Tuning a Helical Minibinder Against USSDB7A

The surface that this binder covers is made of a short helix, a neighboring strand and the loops beside them, and it mixes nonpolar side chains with small polar ones. It belongs to USSDB7A, a cytoplasmic protein from Acidobacteriaceae, and the sequence used here may be one domain of that protein. All structures and binding effects described below are computed, and none has been measured.

Target sequence: MSDQGVDYFLKLDGAQGESQHISHTNEIRVLNWSWGGYSESTVGRTQGSGAGKVTMEPITIVAELDSAYTKLAGFLTQGKHISSGTLSAVKQGSNNQDFITIQLTEVFVASMNVTASGQVPVVNLTLTYKSINTQYKMQNAQGNLTTAGTHTYDASTNQTS

Starting minibinder, 63 residues: SLSPQEILFEMAKAFYNAMPEKKPKFDPKKMKELEKLSKSGSRESLEILSSALQELMELYASQ

Folding the sequences together gives this model.
């Protein structure tokens, strides 16, 4: 097991970042992110309404300031959606292969906050989306990545696959 | 590419220009000062520009 760092990148259509990573050039470098979901329980229901419902939370992004944020500020203030986005995780030095890929459609910047601490200001984003597809890959014995899991949710249909 | 200072100013300008009020609550003369600071490239200007951006974002949200 190698002691590798992980790089995270966010690509948002129309908002070019400043990454110089060979596999993620002009993407936004991300420091950390979080995403989750929950479902409502219908325990104890004998009759009536209250079918199980899945709620997928927005994605929270913490990133270093770069030129993409001039465009994102514009999108936020104009209420415009971004047609697609991709959040990627790459192990440093591993042939620049993505082991996590999160693909989003119809992305909206729901909130933005900037903190000027340290040498580079940090931006906190909350992104909503119409659909999300997650893919996770595992390293095989040859050191290659193979798909180990996928998940798709579409808010317009409230369906998963 | 834009410096961090210039990025902060352009973000601030987006919020300033998005305010529909005829009487903006943020001083237009200060916007000109922020533009000059954004071109200076000084590290000190990062905190000033970030603080101004936060003020503009708060003013925008209060509309």
């Amino acid at each position: 097991m190698s002691d590798q760092g992980v790089d995270y990148f966010l690509k948002l259509d129309g908002a070019q970042g400043e990454s110089q990573h060979i596999s993620h050039t002009n993407e936004i470098r991300v420091l950390n992110w979080s995403w989750g979901g929950y479902s409502e329980s219908t325990v104890g229901r004998t009759q009536g309404s209250g079918a199980g419902k899945v709620t997928m939370e927005p994605i929270t992004i913490v990133a270093e300031l770069d030129s993409a944020y001039t465009k994102l500020a514009g999108f936020l203030t104009q209420g415009k959606h971004i047609s697609s986005g991709t959040l990627s995780a790459v192990k440093q030095g591993s042939n620049n292969q993505d082991f996590i890929t999160i693909q989003l459609t119809e992305v909206f910047v729901a909130s933005m906050n900037v903190t000027a601490s340290g040498q580079v200001p940090v931006v906190n984003l909350t992104l909503t989306y119409k659909s999300i597809n997650t893919q996770y890959k595992m390293q095989n014995a040859q050191g290659n990545l193979t798909t180990a899991g996928t998940h798709t949710y579409d808010a317009s249909t409230n369906q998963t696959s | 590419s834009l410096s961090p200072q210039e990025i902060l100013f352009e973000m601030a300008k987006a919020f300033y220009n998005a305010m529909p009020e005829k009487k903006p609550k943020f001083d237009p003369k200060k916007m000109k000062e922020l533009e000059k600071l954004s071109k200076s490239g000084s590290r000190e200007s990062l905190e000033i520009l970030s603080s101004a951006l936060q003020e503009l974002m708060e003013l925008y949200a209060s509309q």

The binder meets the target with two helices. Helix 1, using positions 7 to 18, runs along target residues L65 to T77. Helix 3, using positions 46 to 60, covers the target strand and loop from M112 to P121 and also reaches T77. Each step edits the current lead, meaning the best design so far, and edits are carried forward only when the variant scores above it.

The first step changes L to F at position 46, where the helix 3 leucine rests against target P121. The modelled interaction gets weaker, and the edit is dropped. The variant cannot be placed reliably on the target, so it is only a guess that the ring is too bulky beside this loop.

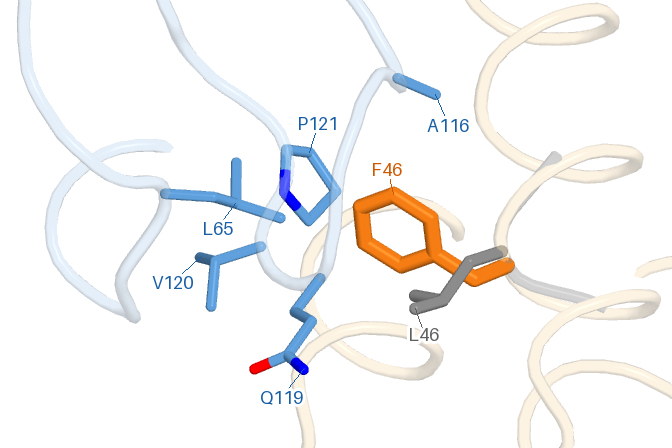
L to F at position 46, overlaid on the earlier pose, with the old side chain gray, the new one orange and target residues including Q119 and P121 blue. Throughout, dashed lines are the polar contacts of just the one model drawn; a bond that most other predictions lack is treated as absent in the text.

The next step pairs L to F at position 8 with M to R at position 57. The leucine in helix 1 touches target L65, and the methionine in helix 3 touches target M112. The result is a predicted loss, with no dependable binding arrangement. Either extra bulk or a new charge could disturb these nonpolar contacts, and the two effects cannot be separated.

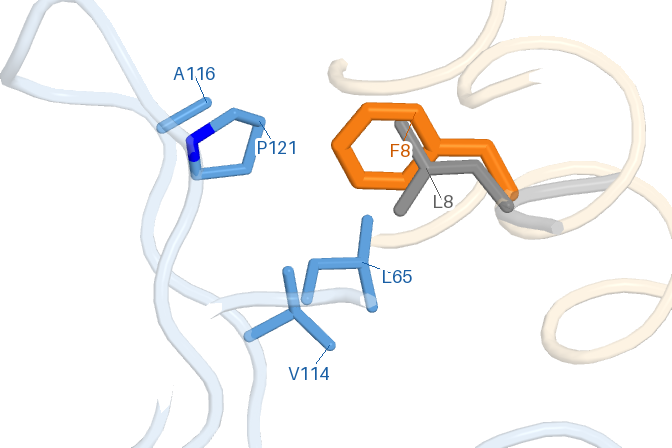
L to F at position 8, with target L65, V114, A116 and P121.

Two lysines follow: A to K at position 14, which faces target A73, and M to K at position 57, against target M112. This variant scores below the current lead, and its placement is uncertain. Both edits bring charge to nonpolar partners, which may be costly, though neither can be blamed alone.

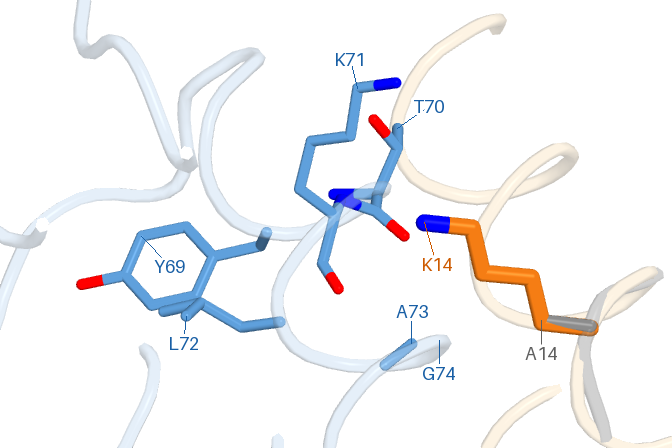
A to K at position 14, overlaid on the earlier pose beside target Y69 to G74.

In helix 3, S to V at position 50 replaces a small polar residue that touches target A116. The predicted gain is large, and this variant becomes the current lead. Valine contacts target V114 and P121 as well as A116, probably filling a nonpolar hollow that serine leaves partly empty. The gain comes even though binder Y60 loses its hydrogen bond to the backbone of target T77.

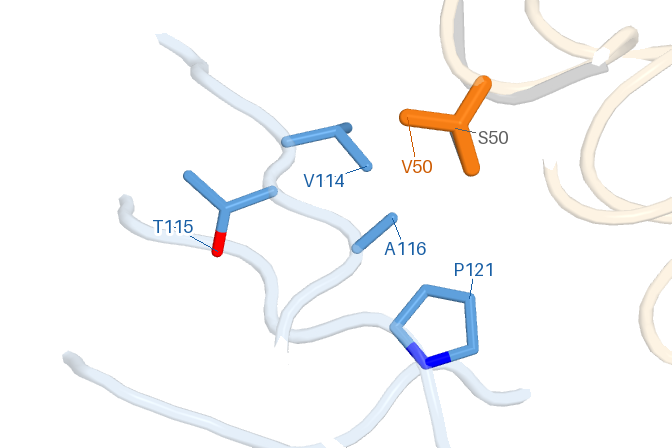
S to V at position 50, with target V114, T115, A116 and P121.

With valine in place, I to L at position 7 alters a helix 1 residue lying against target L65, D66, S67 and T70. The modelled interaction weakens. Leucine keeps the first three contacts but misses T70, which binder M11 now touches, and binder A14 parts from target A73. The two side chains are isomers, so the difference likely lies in where they branch.

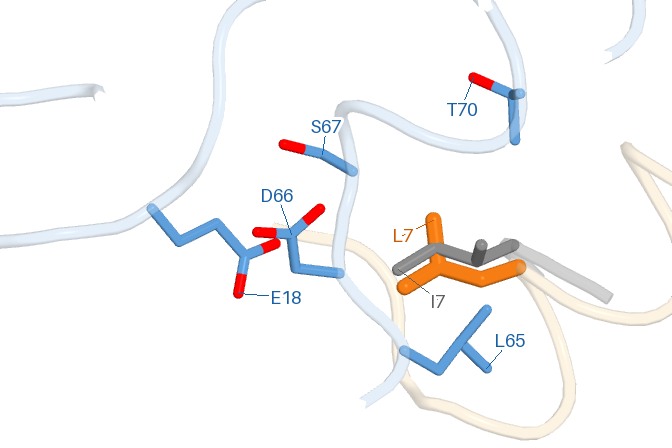
I to L at position 7, with target L65, D66, S67 and T70.

Near the end of helix 3, M to V at position 57 comes with Y to L at position 60. In the current lead, the methionine meets target M112 and V114, and the tyrosine meets target L76 and T77. Together the edits score far below it, and no trustworthy complex emerges. Shortening both side chains may leave this end of the helix unable to reach the target.

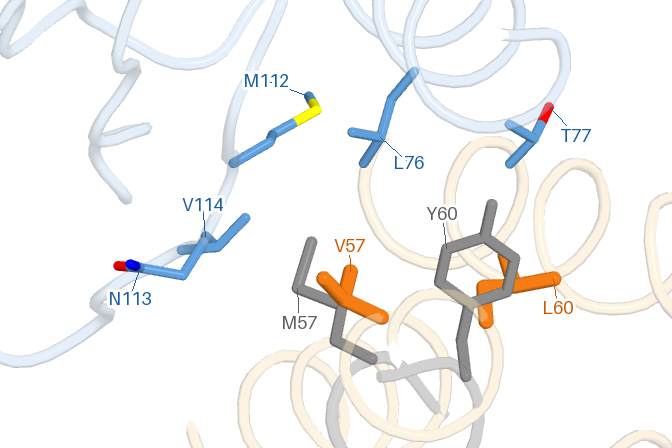
M to V at position 57 and Y to L at position 60, with target L76, T77, M112 and V114.

Early in helix 1, P to V at position 4 replaces a proline that only grazes target L65. A predicted loss follows, although valine reaches target P121 and binder M11 picks up target L65. The added contacts do not explain the result; perhaps proline helps to start the helix.

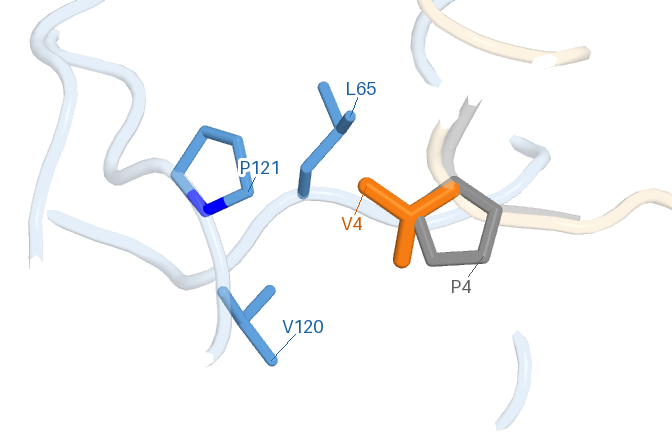
P to V at position 4, with target L65, V120 and P121.

Further along that helix, F to M at position 15 exchanges a ring that lies on target L76 and T77. The modelled interaction gets much weaker. Methionine holds T77 but loses L76, and the return of the hydrogen bond from binder Y60 to the target backbone does not compensate. A flexible chain seems a poor substitute for a broad, rigid ring here.

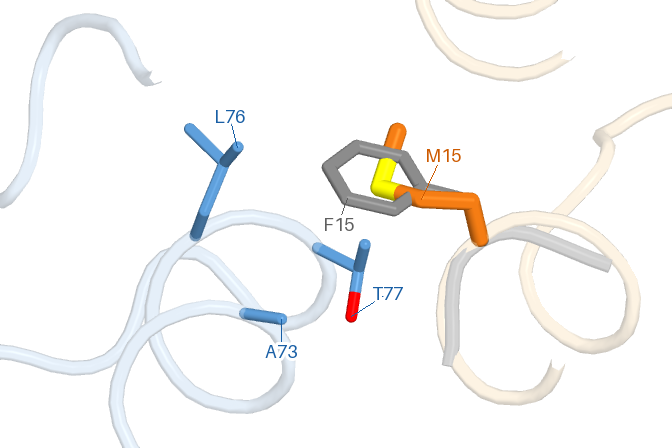
F to M at position 15, with target A73, L76 and T77.

Helix 3 meets the same target pair, L76 and T77, through the tyrosine edited next, Y to F at position 60. The variant scores above the current lead and takes its place. Phenylalanine keeps both contacts and lacks only the hydroxyl. That group makes no hydrogen bond to the target in the preceding lead, so removing it plausibly spares the cost of shielding a polar group from water.

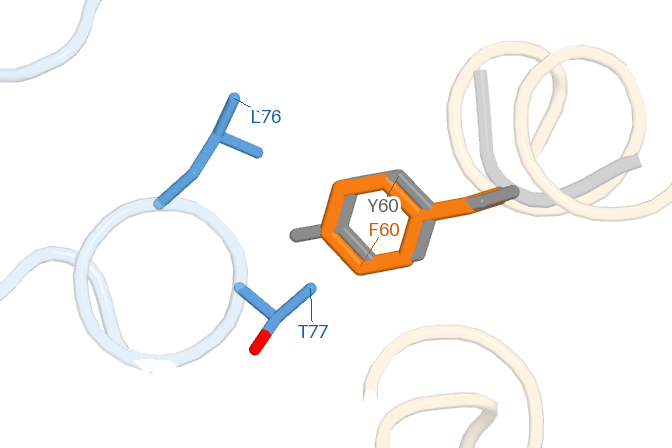
Y to F at position 60, with target L76 and T77.

At the far end of helix 1, A to L at position 18 enlarges a residue touching target T77. This brings a large predicted loss. The binder no longer settles into a clear position, so crowding against T77 is a reasonable but unconfirmed explanation.

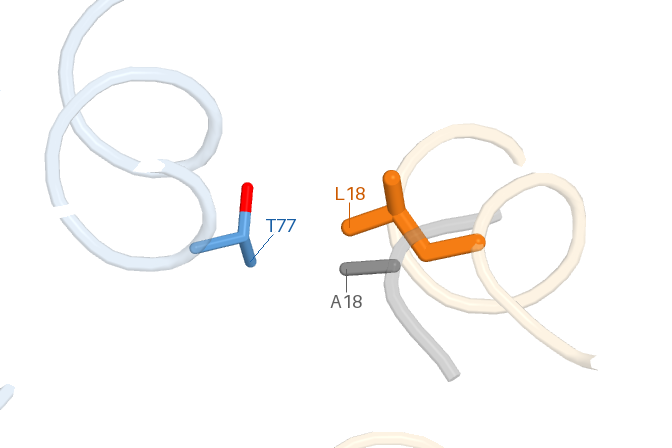
A to L at position 18, with target T77.

The following step combines A to V at position 14, against target A73, with S to K at position 40, a loop site with no lasting target contact. The modelled interaction gets stronger, and both edits enter the current lead. Valine still touches A73, while lysine forms no stable contact. Binder F15 gains target A73, binder M11 loses it, and binder I7 loses target T70. Helix 1 may have shifted a little, but this step cannot show which edit matters.

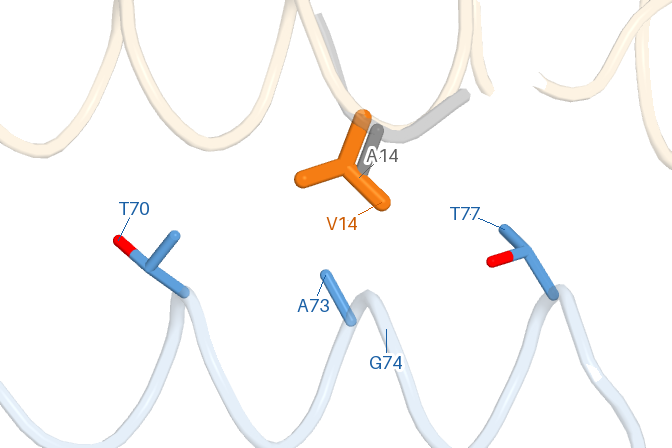
A to V at position 14, with target T70, A73, G74 and T77.

Back beside target T77, A to S at position 18 adds a hydroxyl to the contacting methyl group. The variant scores about level with the current lead, so alanine stays. Serine keeps the contact, and comparison with leucine suggests that size matters more than polarity here.

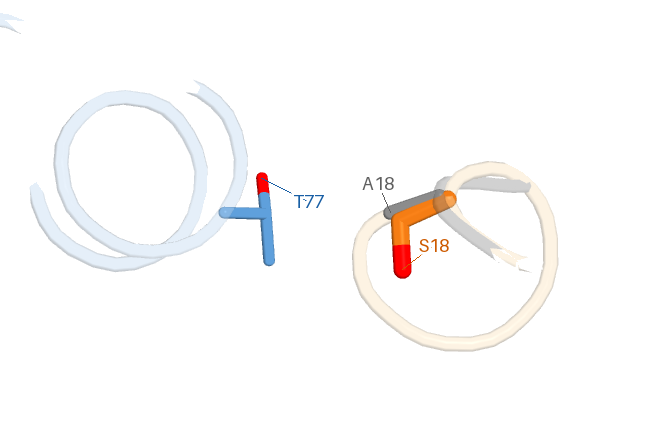
A to S at position 18, with target T77.

In the middle of helix 3, L to K at position 53 replaces a leucine set against target V114. The predicted loss is large. Lysine still touches V114 and hydrogen bonds to the backbone of target M112, and other contacts appear, including a bond from binder Q54 to target N113. However, binder F15 loses target L76, and binder V50 loses target T115 and P121. New hydrogen bonds apparently cannot repay disturbed packing and a charge in nonpolar surroundings.

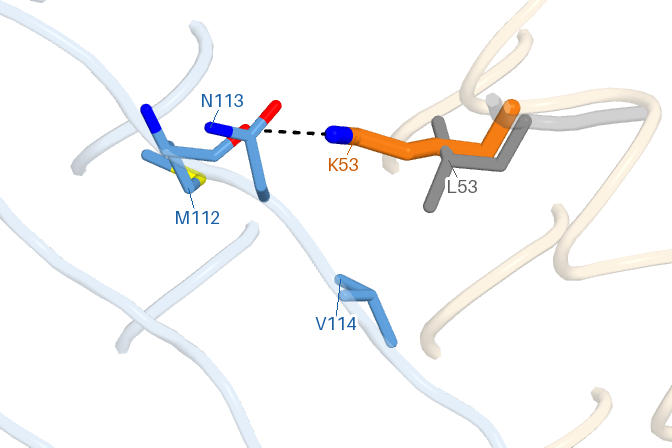
L to K at position 53, with target M112, N113 and V114.

Two helix 1 residues are then shortened: E to D at position 10, which touches target T70, and A to G at position 18, which touches target T77. The modelled interaction is essentially unchanged, and neither edit is kept. Aspartate retains T70, glycine gives up its contact, and binder F15 gains target M112. Unless the edits offset each other, the contact at position 18 seems to contribute little.

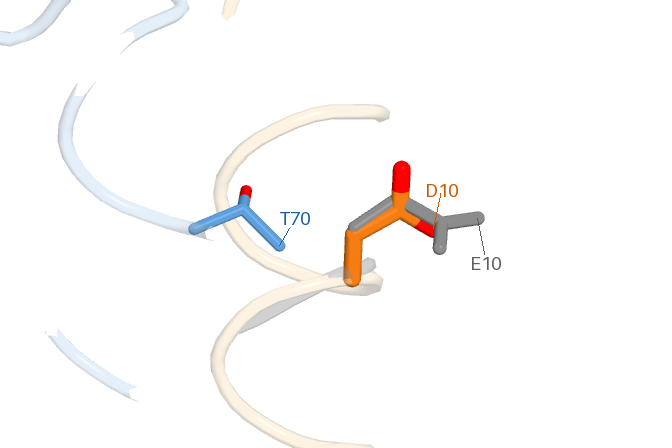
E to D at position 10, with target T70.

Next, V to A at position 14 restores the original residue opposite target A73 while leaving binder K40 in place. There is no clear predicted change, so the current lead keeps valine. Alanine touches A73, and binder I7 and M11 recover target T70 and A73, respectively. Valine thus appears dispensable, which points toward K40 in the earlier gain, although no contact explains how it would help.

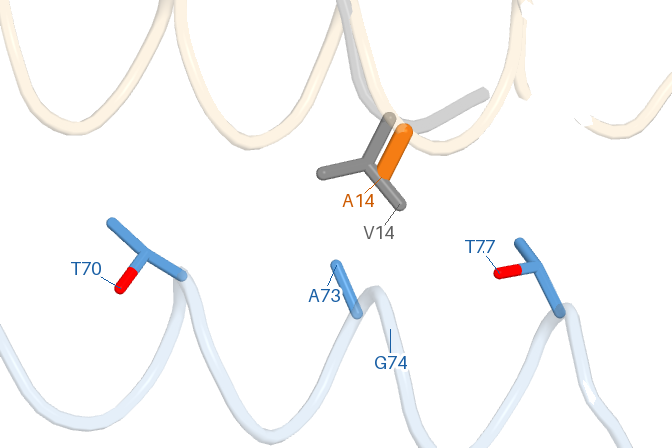
V to A at position 14, with target T70, A73, G74 and T77.

The edit F to E at position 15 replaces a ring that now spans target A73, L76 and T77. The variant scores far below the current lead and has no reliable docked structure. Charge next to L76 is probably unfavorable, but neutral methionine also fares poorly, so the shared cause is likely the missing ring.

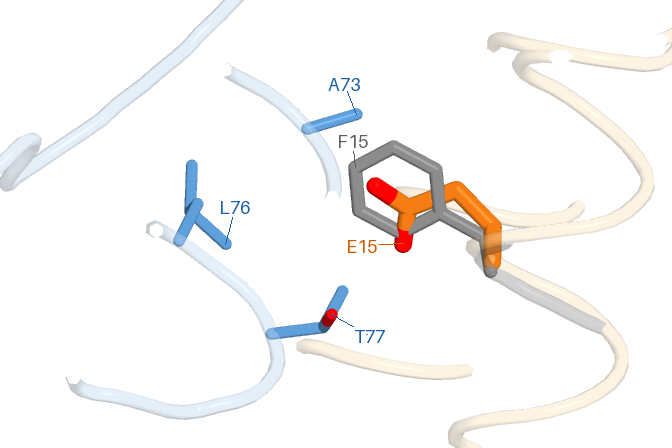
F to E at position 15, overlaid on the earlier pose with target A73, L76 and T77.

With I to Q at position 7, a polar chain replaces the isoleucine on target L65, D66 and S67. The outcome is a predicted loss. Glutamine hydrogen bonds to target T70 but leaves S67, and binder E10 loses its own contact with T70. As the leucine variant also suggests, isoleucine's shape seems to suit this spot.

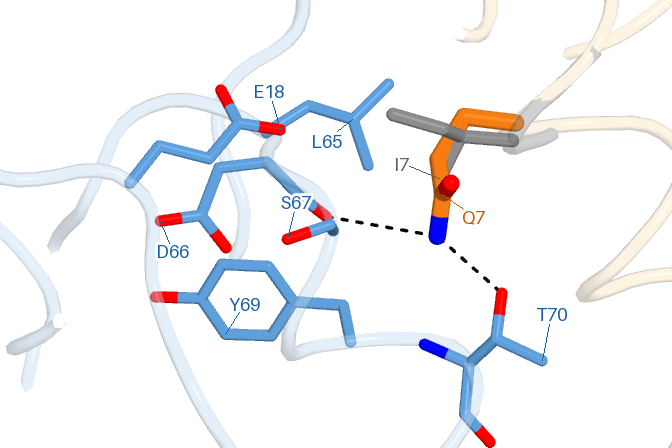
I to Q at position 7, with target L65, D66, S67 and T70.

On helix 3, F to I at position 60 swaps the ring on target L76 and T77 for a branched chain. The modelled interaction becomes weaker. Isoleucine makes no persistent target contact, suggesting that this position needs reach as well as nonpolar character.

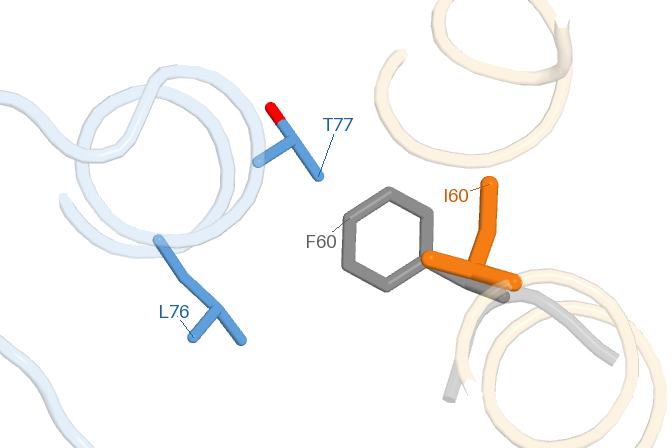
F to I at position 60, with target L76 and T77.

Another step joins E to K at position 10, beside target T70, with L to Q at position 53, against target V114. The pair scores below the current lead. Both residues keep their partners and binder M11 gains target M112, but binder F15 loses target L76, binder M57 loses M112, and binder Q54 loses its hydrogen bond to the V114 backbone. Polarity at position 53 would fit the earlier lysine result, though the charge reversal may also contribute.

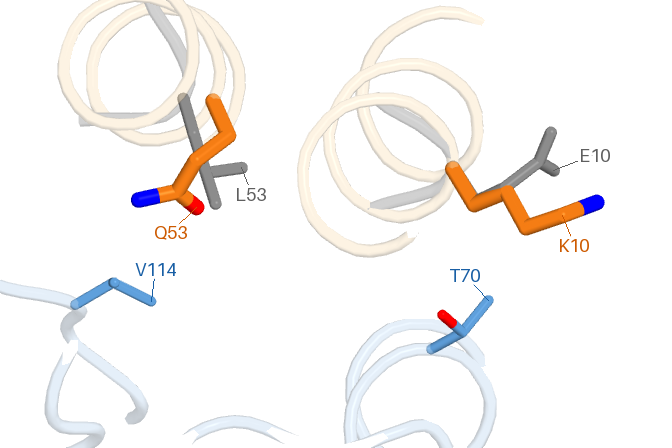
L to Q at position 53 and E to K at position 10, with target T70 and V114.

The best design overall carries S to V at position 50, Y to F at position 60, A to V at position 14 and S to K at position 40. It scores far above the start, and its interface is predicted with confidence.

Final sequence: SLSPQEILFEMAKVFYNAMPEKKPKFDPKKMKELEKLSKKGSRESLEILVSALQELMELFASQ

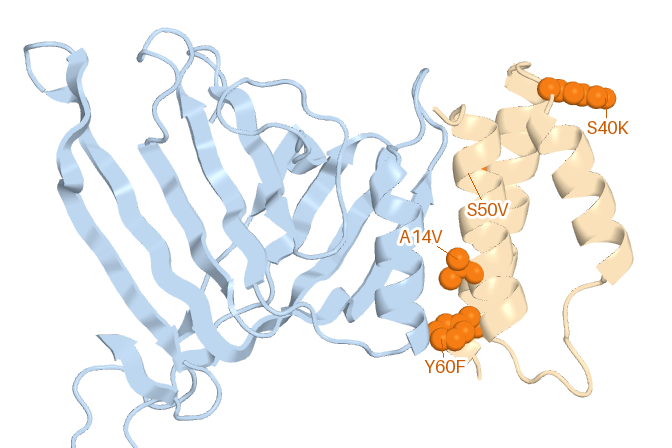
The final complex, with the target pale blue, the binder pale orange and the side chains that differ from the start as orange spheres.

Against this target, the predictions favor closely fitted nonpolar side chains. Along the target strand, they favor valine at binder position 50, the clearest single gain, and leucine at 53. Methionine at 57 appears worth keeping, although it is changed only in paired edits. Around target L76 and T77, they favor phenylalanine at binder positions 15 and 60, and beside target L65 to S67, isoleucine at 7. Binder R43 and Q54 add modelled hydrogen bonds to the target backbone, but their value is untested.

Elsewhere on the binder, the predictions accept alanine or valine at 14, favor a small residue at 18, and prefer proline at 4 and leucine at 46 to the alternatives tried. They argue against bulk at 18, removal of either aromatic ring, and charge at 15 or 53, and they do not reward hydrogen bonds gained at the expense of packing.